Mutations in an antibody Fv against an HPt domain-containing protein

The target, an HPt domain-containing protein from Myxococcia (possibly one domain of it), with residues cited unprefixed: MWMNKDEALQERLRVIRKGFFRKLPSRLTRIEDNKNQWLQSQDQEAYAAFYRDIHSLAGSASTFGAEELGMQARELTNMLKTFAQAPLPNETQRQTIDALLANLHQIVEAHVQ

The starting Fv, with heavy (H:) and light (L:) chains each numbered sequentially: VH: EVQLVESGGGLVQPGGSLRLSCAASEFDVDYFWISWVRQAPGKGLEWVSVIYPFDKSAYADSVKGRFTISRDSSKNTLYLQMNSLRAEDTAVYYCARTKNPNSLAYWGQGTLVTVSS VL: DIQMTQPPSPLFASVGDRVTITCRASQSISNYLAWYQQKPGKAPKLLIYKYSNLQSGVPSRFSGSGSETEFTLTISSLQPDDFATYYCQQGYSPPYTFGQGTKVEIK

A model of the two together, with the target as the first chain:
């Protein structure tokens, strides 16, 4: 049985989407580790990795049919921009960051079920 | 390893212009604080300018209005455009990157700028 | 602008001495104080950040202390490699000013 070019393209996209969602839990673990390192020591490598992963997630999530994930990630990246030159987030701002990450975890958990 | 390499120094007359470059490797210039620091011959260190992520920068009072810090993300390079140069601007110019905010952990080798008639 | 003041150069010392270098800020800089070492013809090297944290790879004989406006770099037992010029820098607000430097010389 021969697949035409359109069917082969759709199968490749399905595989890529499946790989994206399968890797999200480990991505979020890495994101949490970088957040904690940044907040503990003001490590700018951790800030950069944290921002980059969230920003990349925001940019790619709609491509893979995860629009709410993308919207939540974008809100987090917009908030993170405010700390690029400023001191660490205060307690209220840290609670907001944690709430946004919790939303990301819940959305990911729903997708991997 | 993180590396910073300055270039573009040279001899220039007072009132002239010069553009310094700082080529970065092993990190993305878009996400770090990167400063220019200068040292006149036989003198101490003087902070000149910083660029932050997301289009913010700051300058020492002695260079405001004459110097402009910028970056080119596609080349992973910072620039210091120096206009209206004065004899007092003669120095080795270093670019340096933070690891923690406001602490310059990584330095280039420096490039010499001489402003003389 | 925040002025940073160090002791005048040179500071004479012998191998094995405990050496202290003070740095005073003209106003509070909280804990945003860094110390650098510089040898002739070389770029500065970060020793201490946030007044008391030892940068990776720096020998444990270096330590920092202080608060607000007065800070101290201590070398517990001076080694031959420690003859150099030392700068403090405030990181509290731009312009992020340096002290004028203190050169540690033999004898």
């Amino acid at each position: 049985m021969w697949m035409n070019k359109d069917e082969a393209l759709q199968e490749r996209l399905r595989v890529i989407r499946k790989g994206f969602f399968r890797k999200l839990p480990s991505r979020l673990t890495r994101i949490e580790d970088n957040k904690n390192q940044w907040l503990q020591s003001q490590d700018q490598e951790a800030y950069a990795a944290f921002y980059r992963d969230i920003h990349s997630l925001a940019g790619s999530a709609s491509t893979f049919g995860a629009e709410e994930l993308g919207m939540q990630a974008r809100e987090l990246t917009n908030m993170l921009k405010t700390f690029a030159q400023a001191p660490l987030p205060n307690e209220t701002q840290r609670q907001t960051i944690d709430a946004l990450l919790a939303n990301l975890h819940q959305i990911v958990e729903a997708h991997v079920q | 390893e993180v590396q910073l390499v300055e270039s573009g120094g040279g001899l220039v007359q007072p009132g002239g212009s010069l553009r310094l470059s700082c080529a970065a490797s092993e990190f993305d210039v878009d996400y770090f604080w990167i400063s220019w620091v200068r040292q006149a011959p036989g003198k101490g260190l003087e902070w000149v300018s910083v660029i932050y992520p997301f289009d913010k920068s700051a300058y020492a009072d002695s260079v405001k209005g004459r110097f402009t810090i910028s970056r080119d993300s596609s080349k992973n390079t910072l620039y210091l455009q120096m206009n209206s140069l004065r004899a007092e601007d003669t120095a080795v110019y270093y670019c340096a990157r933070t690891k923690n905010p406001n602490s310059l952990a990584y330095w280039g080798q420096g490039t010499l700028v001489t402003v003389s008639s | 602008d925040i002025q940073m003041t160090q002791p005048p150069s040179p500071l004479f010392a012998s191998v094995g001495d405990r050496v202290t270098i003070t740095c005073r800020a003209s106003q509070s800089i909280s804990n945003y104080l860094a110390w650098y070492q510089q040898k002739p013809g070389k770029a500065p090297k970060l020793l201490i950040y946030k007044y008391s944290n030892l940068q990776s790879g720096v020998p444990s004989r270096f330590s920092g202390s202080g608060s607000e406006t007065e800070f101290t770099l201590t070398i517990s037992s001076l080694q031959p490699d420690d003859f150099a010029t030392y700068y403090c820098q405030q990181g509290y607000s731009p312009p992020y000013t340096f002290g004028q430097g203190t050169k540690v010389e033999i004898k």

All structures and outcomes here were computed, and no affinity was measured.

Mutant 1. Summary for histidine in place of H:Tyr52 and arginine in place of L:Lys50: a large predicted setback from the starting design. The tyrosine had rested against Gln85, and the lysine had hydrogen-bonded to Gln42. Although both mutations were chemically modest, the mutant could not be placed reliably on the target, and neither could be singled out.

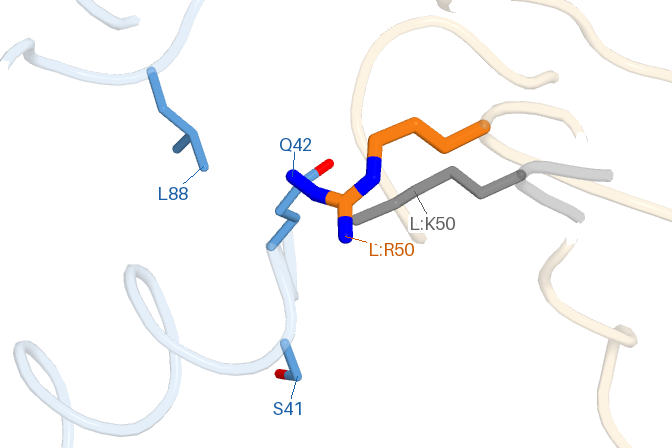
Arginine in place of L:Lys50 near Ser41, Gln42 and Leu88, with the old side chain gray, the new one orange and the target blue. Each close-up shows one of several predicted models, with close polar atoms joined by dashes; only those that persist from model to model count as bonds in the text.

Mutant 2. Glutamate in place of H:Phe54, threonine in place of H:Asn100 and lysine in place of H:Pro101 greatly weakened predicted binding. The phenylalanine had lain against Tyr51, Lys81 and Ala84, the asparagine had bonded to the Ser41 backbone, and the proline had touched Gln42 and Gln44. No dependable pose emerged. Putting charges where two nonpolar rings had fitted may have been costly.

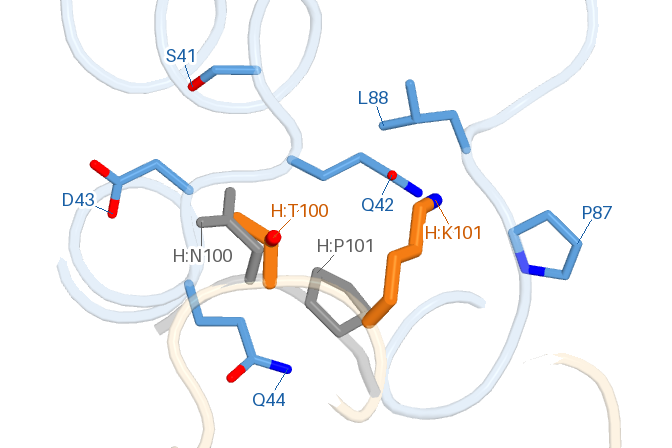
Threonine at H:100 and lysine at H:101 near Ser41 to Gln44, laid onto the earlier design's pose.

Mutant 3. The binder bearing phenylalanine in place of H:Asn100 was predicted to stick to the target better than the starting design. This CDR-H3 position traded its hydrogen bond to the Ser41 backbone for ring contact with Ser41 and Asp43, while neighbouring H:Lys99 gained a salt bridge to Glu45. The added surface and charge pairing plausibly outweighed the lost bond. This became the best design so far.

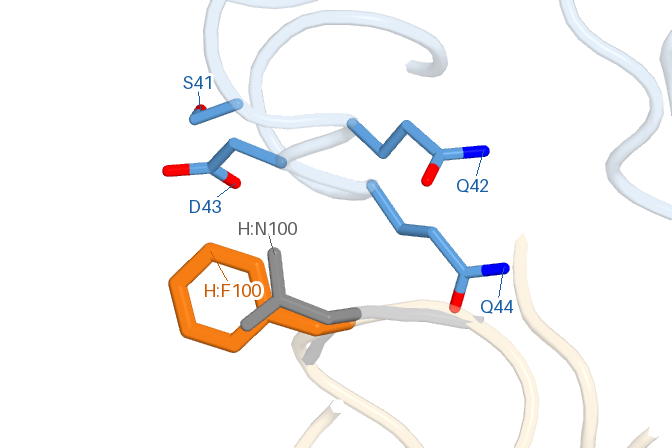
Phenylalanine in place of H:Asn100, beside Ser41, Gln42, Asp43 and Gln44.

Mutant 4. Summary for leucine in place of H:Lys56 and tyrosine in place of H:Arg97: a severe predicted setback. The lysine had leaned on Gln85, and the arginine had formed a salt bridge with Glu45. The mutant's position was uncertain, but losing two positive charges, one paired with a target carboxylate, was a possible cause.

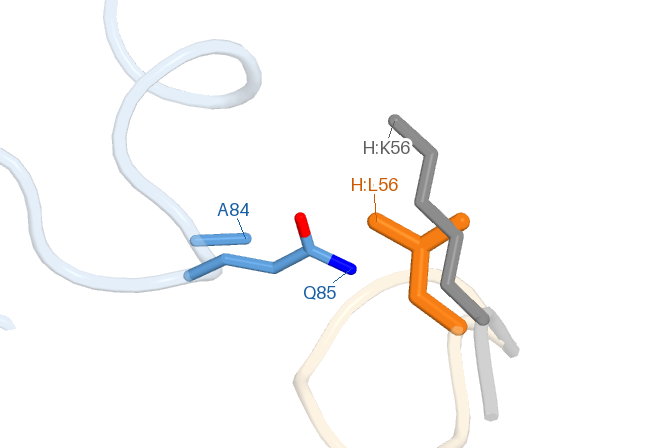
Leucine in place of H:Lys56, near Ala84 and Gln85.

Mutant 5. Tyrosine in place of H:Phe32, asparagine in place of H:Tyr52 and serine in place of H:Phe54 sharply weakened modelled binding. The first ring had covered Gln44, Glu45 and Ala48, the second Gln85, and the third Tyr51, Lys81 and Ala84. No credible complex resulted, perhaps because two small polar residues could not replace the aromatic surface of CDR-H2.

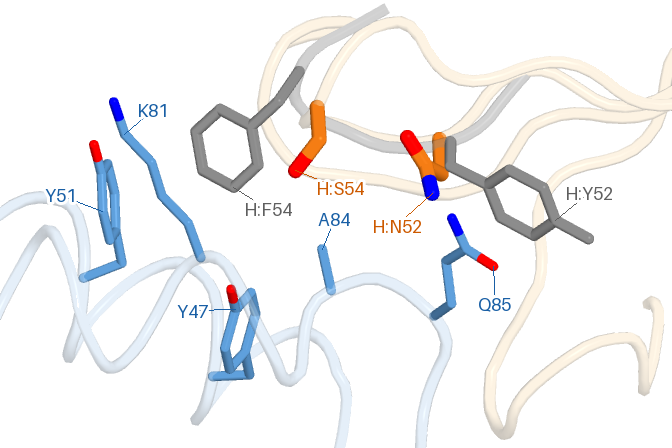
Asparagine at H:52 and serine at H:54 near Tyr51, Lys81, Ala84 and Gln85, laid onto the earlier design's pose.

Mutant 6. The binder bearing arginine in place of H:Tyr31 and aspartate in place of L:Lys50 was predicted to stick far worse than the best design so far. The tyrosine had sat against Ala48 and Tyr51, and the lysine had bonded to Gln42. Without a trustworthy pose, the reasons were speculative: arginine might have been repelled by nearby Arg52, and aspartate was short and unable to donate a side-chain hydrogen bond.

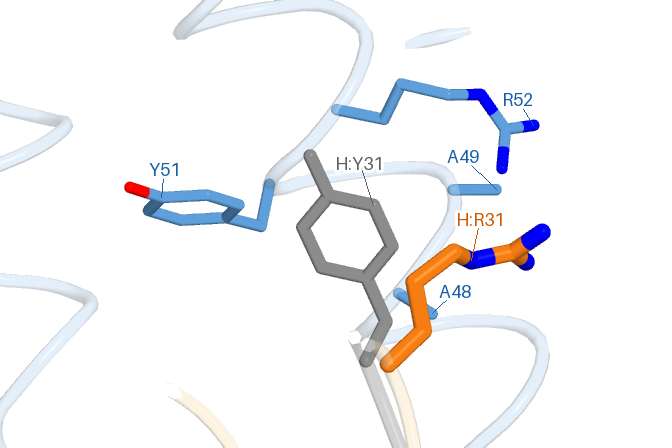
Arginine in place of H:Tyr31, near Ala48, Tyr51 and Arg52.

Mutant 7. Summary for methionine in place of H:Pro53: a large predicted setback. The proline had nestled against Ala84, and this mutation alone left the binder without a reliable placement. Methionine was also nonpolar, so proline's compactness or its restraint of the CDR-H2 backbone probably mattered.

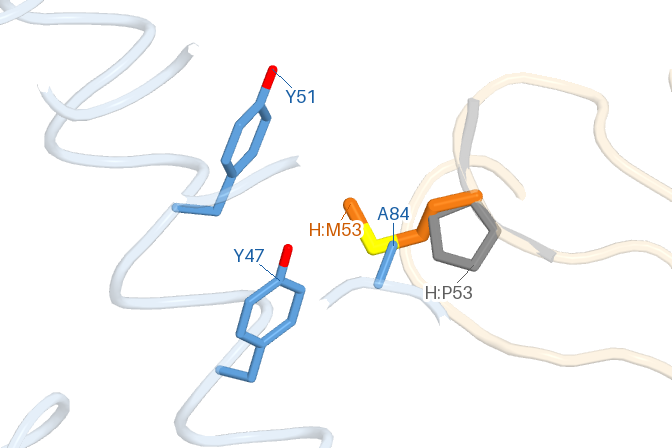
Methionine in place of H:Pro53, near Tyr47, Tyr51 and Ala84.

Mutant 8. Glutamate in place of H:Thr98 weakened predicted binding. Threonine had hydrogen-bonded to Gln44, whereas glutamate made no lasting target contact. H:Pro101 also lost touch with Gln44, although H:Tyr31 gained a backbone hydrogen bond to it. The longer side chain seemed to disturb the fit around this glutamine.

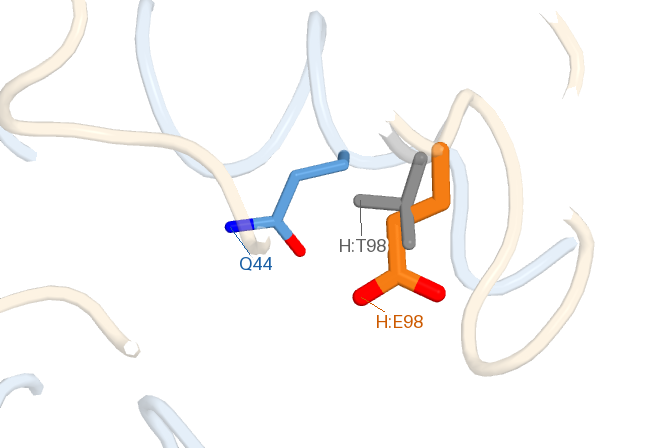
Glutamate in place of H:Thr98, beside Gln44.

Mutant 9. The binder bearing methionine in place of both H:Tyr31 and H:Phe32 was predicted to stick better than the best design so far, and replaced it. H:Met31 kept Ala48 and Tyr51 and also reached Tyr47, while H:Met32 kept Gln44 and Glu45 but gave up Ala48. H:Asp28 gained a salt bridge to Arg52. Flexible nonpolar side chains may have let CDR-H1 settle more comfortably on the helix, though their separate contributions were unknown.

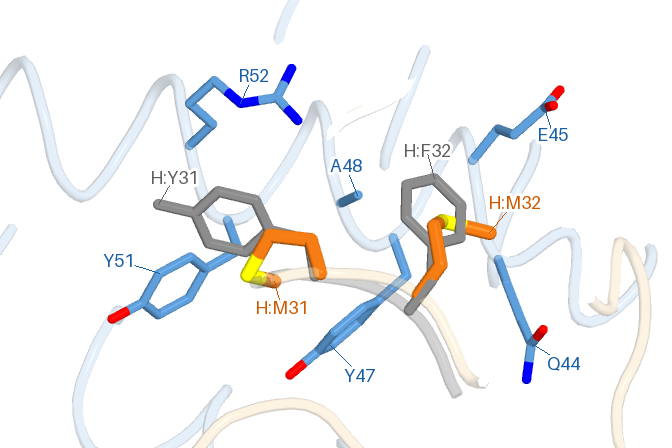
Methionines at H:31 and H:32, facing Gln44, Glu45, Tyr47, Ala48, Tyr51 and Arg52.

Mutant 10. Summary for glutamate in place of H:Pro53, glutamine in place of H:Lys56 and alanine in place of H:Pro101: a major predicted setback. The original residues had touched Ala84, Gln85 and the Gln42/Gln44 pair, respectively, and the new arrangement could not be modelled with confidence. Given mutant 7, losing H:Pro53 was the leading suspect.

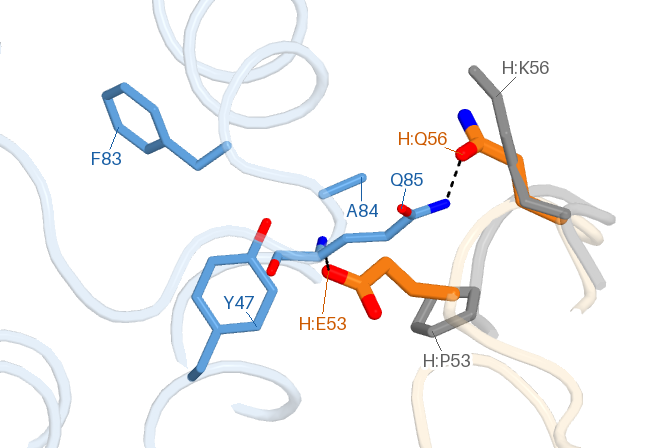
Glutamate at H:53 and glutamine at H:56, near Tyr47, Phe83, Ala84 and Gln85.

Mutant 11. Glutamate in place of H:Asp55, asparagine in place of H:Phe100 and alanine in place of H:Pro101 strengthened predicted binding. Neither acid at H:55 held a target contact. The restored asparagine regained the bond to the Ser41 backbone, and alanine, which has the backbone NH that proline lacks, formed a backbone-to-backbone hydrogen bond with Gln42. H:Asn102 added a backbone hydrogen bond to Gln44, and H:Lys99 pressed against Glu45. H:Trp33 left Gln85 and gained Tyr47, which H:Met31 lost. The richer CDR-H3 bonding was a likely reason, though no mutation was isolated, and all three were carried forward.

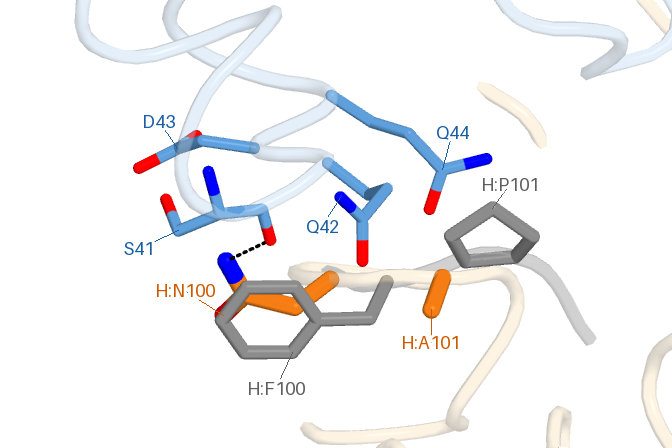
Asparagine at H:100 and alanine at H:101, alongside Ser41 to Gln44.

Mutant 12. The binder bearing leucine in place of H:Thr98 was predicted to stick worse than the best design so far. Lacking a hydroxyl, leucine only grazed Gln44. H:Met32 lost its contact with that residue and H:Asn102 its backbone bond to it, which a new backbone bond from H:Lys99 apparently did not offset.

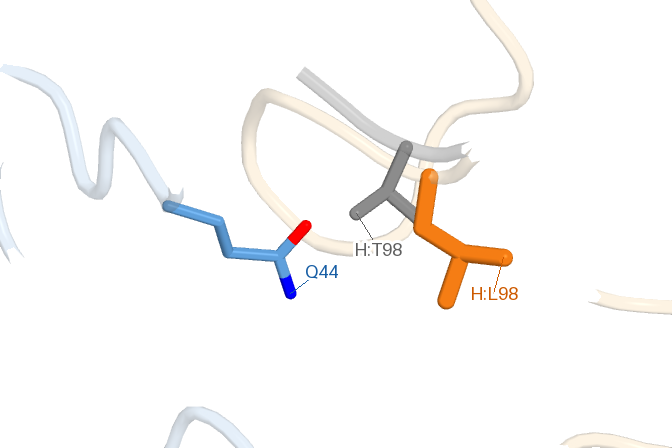
Leucine in place of H:Thr98, beside Gln44.

Mutant 13. Summary for proline in place of H:Arg97, glycine in place of H:Asn100 and asparagine in place of H:Tyr106: a large predicted setback. The arginine's salt bridge and the tyrosine's faint contact with Glu45 both vanished. Glycine merely brushed Gln42 and Gln44, without the bond to Ser41. H:Lys99 also lost its salt bridges to Asp43 and Glu45, suggesting that an altered CDR-H3 could no longer meet the target's acidic patch.

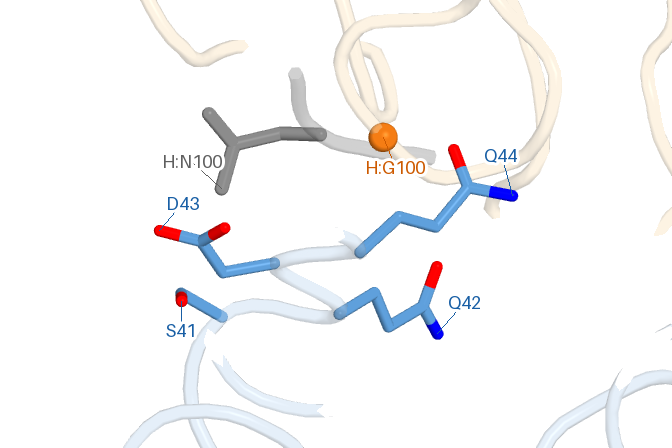
Glycine in place of H:Asn100, near Ser41 to Gln44.

Mutant 14. Lysine in place of H:Thr98 weakened modelled binding. It still hydrogen-bonded to Gln44 and also lay against it, but H:Asn100 lost its bond to Ser41 and H:Lys99 its close fit against Glu45, while CDR-H1 contacts shifted. With glutamate, leucine and lysine all faring worse, the position appeared to need threonine's small size, and a hydrogen bond alone was not enough.

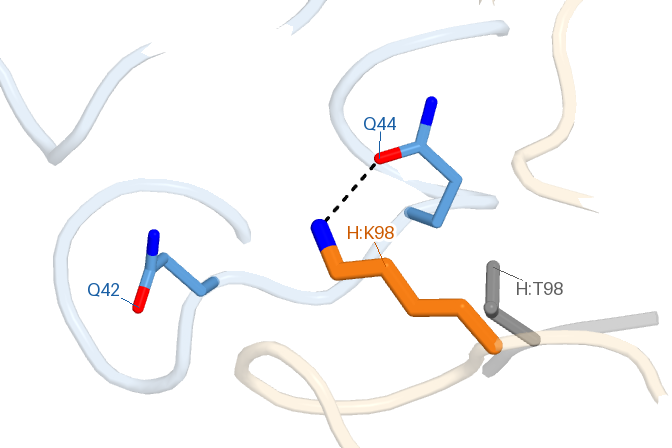
Lysine in place of H:Thr98, near Gln42 and Gln44.

Mutant 15. The binder bearing valine in place of H:Ala101 was predicted to stick worse than the best design so far. Valine kept the backbone bond to Gln42 and added side-chain contact there. However, H:Asn102 lost its backbone bond to Gln44 and H:Lys99 fitted less closely against Glu45, so the branched side chain may have nudged the loop out of position.

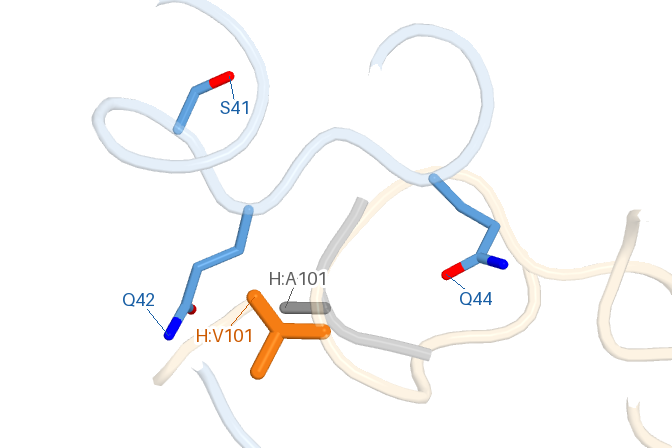
Valine in place of H:Ala101, near Ser41, Gln42 and Gln44.

Mutant 16. Summary for tryptophan in place of H:Phe54 and glycine in place of H:Asn102: a predicted setback. The larger ring met the same Tyr51, Lys81 and Ala84. Glycine lost the asparagine's hydrogen bonds to Gln44, and H:Thr98 lost its own. The thinner bonding around Gln44 was the more evident explanation, although tryptophan was not tested alone.

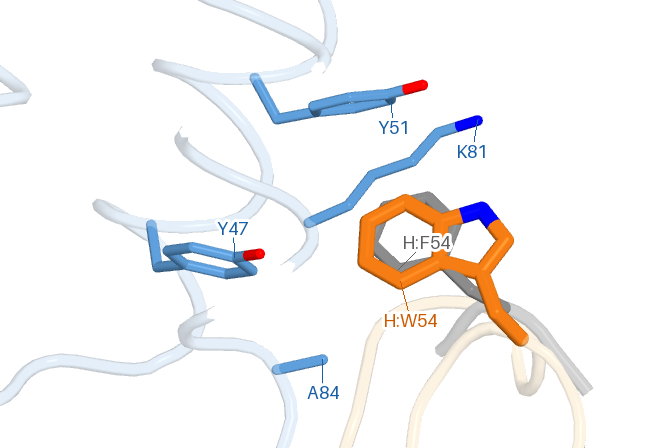
Tryptophan in place of H:Phe54, beside Tyr47, Tyr51, Lys81 and Ala84.

Mutant 17. Threonine in place of H:Trp33 and histidine in place of H:Tyr52 left predicted binding about unchanged. Tryptophan had touched Gln44, Tyr47 and Ala84 and bonded to the Ala84 backbone; threonine instead hydrogen-bonded to Gln44. Histidine kept the Gln85 contact. H:Asn102 lost its bonds to Gln44, while L:Tyr32 engaged Gln42 and H:Met31 reached Arg52. Gains and losses seemed to cancel, and the mutations were not kept. The tolerance of histidine cast suspicion on the arginine in mutant 1, although the backgrounds differed.

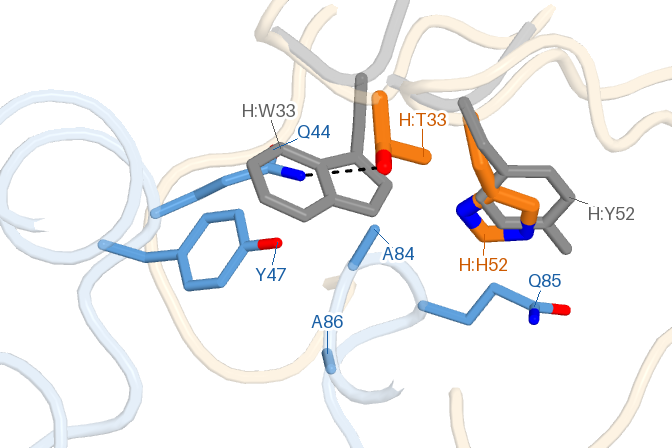
Threonine at H:33 and histidine at H:52, near Gln44, Tyr47, Ala84 and Gln85.

Mutant 18. The binder bearing aspartate in place of H:Pro53 and glutamine in place of H:Tyr106 was predicted to stick far worse than the best design so far. The proline had fitted against Ala84, while the tyrosine had only skimmed Glu45. No reliable pose was found, as with the other replacements of H:Pro53, making that mutation the likelier cause.

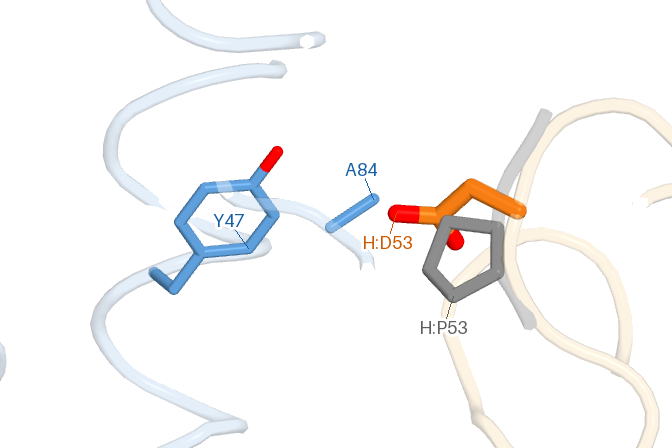
Aspartate in place of H:Pro53 near Tyr47 and Ala84, laid onto the earlier design's pose.

The best design overall was mutant 11, which differed from the start by H:Met31, H:Met32, H:Glu55 and H:Ala101. It was predicted to bind far better than the starting Fv, with moderate confidence in the modelled interface.

Its sequence: VH: EVQLVESGGGLVQPGGSLRLSCAASEFDVDMMWISWVRQAPGKGLEWVSVIYPFEKSAYADSVKGRFTISRDSSKNTLYLQMNSLRAEDTAVYYCARTKNANSLAYWGQGTLVTVSS VL: DIQMTQPPSPLFASVGDRVTITCRASQSISNYLAWYQQKPGKAPKLLIYKYSNLQSGVPSRFSGSGSETEFTLTISSLQPDDFATYYCQQGYSPPYTFGQGTKVEIK

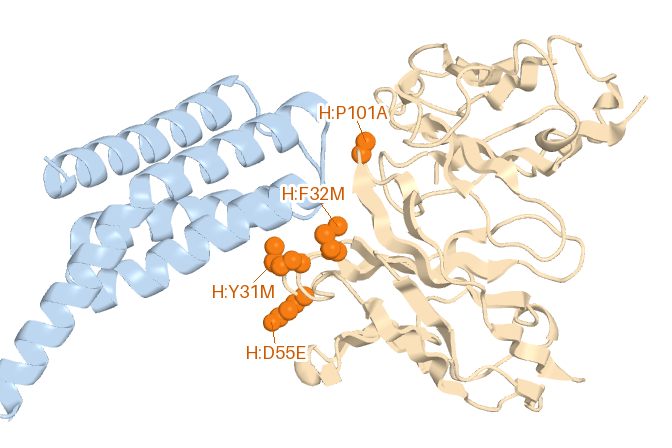
The final complex, with the target pale blue, the binder pale orange and the side chains that differ from the start as orange spheres.

The predictions favored a CDR-H3 that met Ser41 to Glu45 with hydrogen bonds and positive charge. H:Arg97 and H:Lys99 paired with the acidic residues, while small, polar H:Thr98 and H:Asn102 bonded to Gln44. Gln42 was served by L:Lys50 and the backbone of a small residue at H:101. Both asparagine and phenylalanine featured in improvements at H:100.

Around Tyr47, Ala48, Tyr51 and Ala84, the predictions favored nonpolar cover: flexible methionines in CDR-H1, proline at H:53 and an aromatic ring at H:54. H:Trp33 and H:Tyr52 could be exchanged together for smaller polar residues at little predicted cost. The clearest things to avoid were replacing H:Pro53, enlarging H:Thr98 and putting valine at H:101. Removing H:Arg97, replacing L:Lys50 or making H:54 polar also looked risky, though these were only tried alongside other mutations.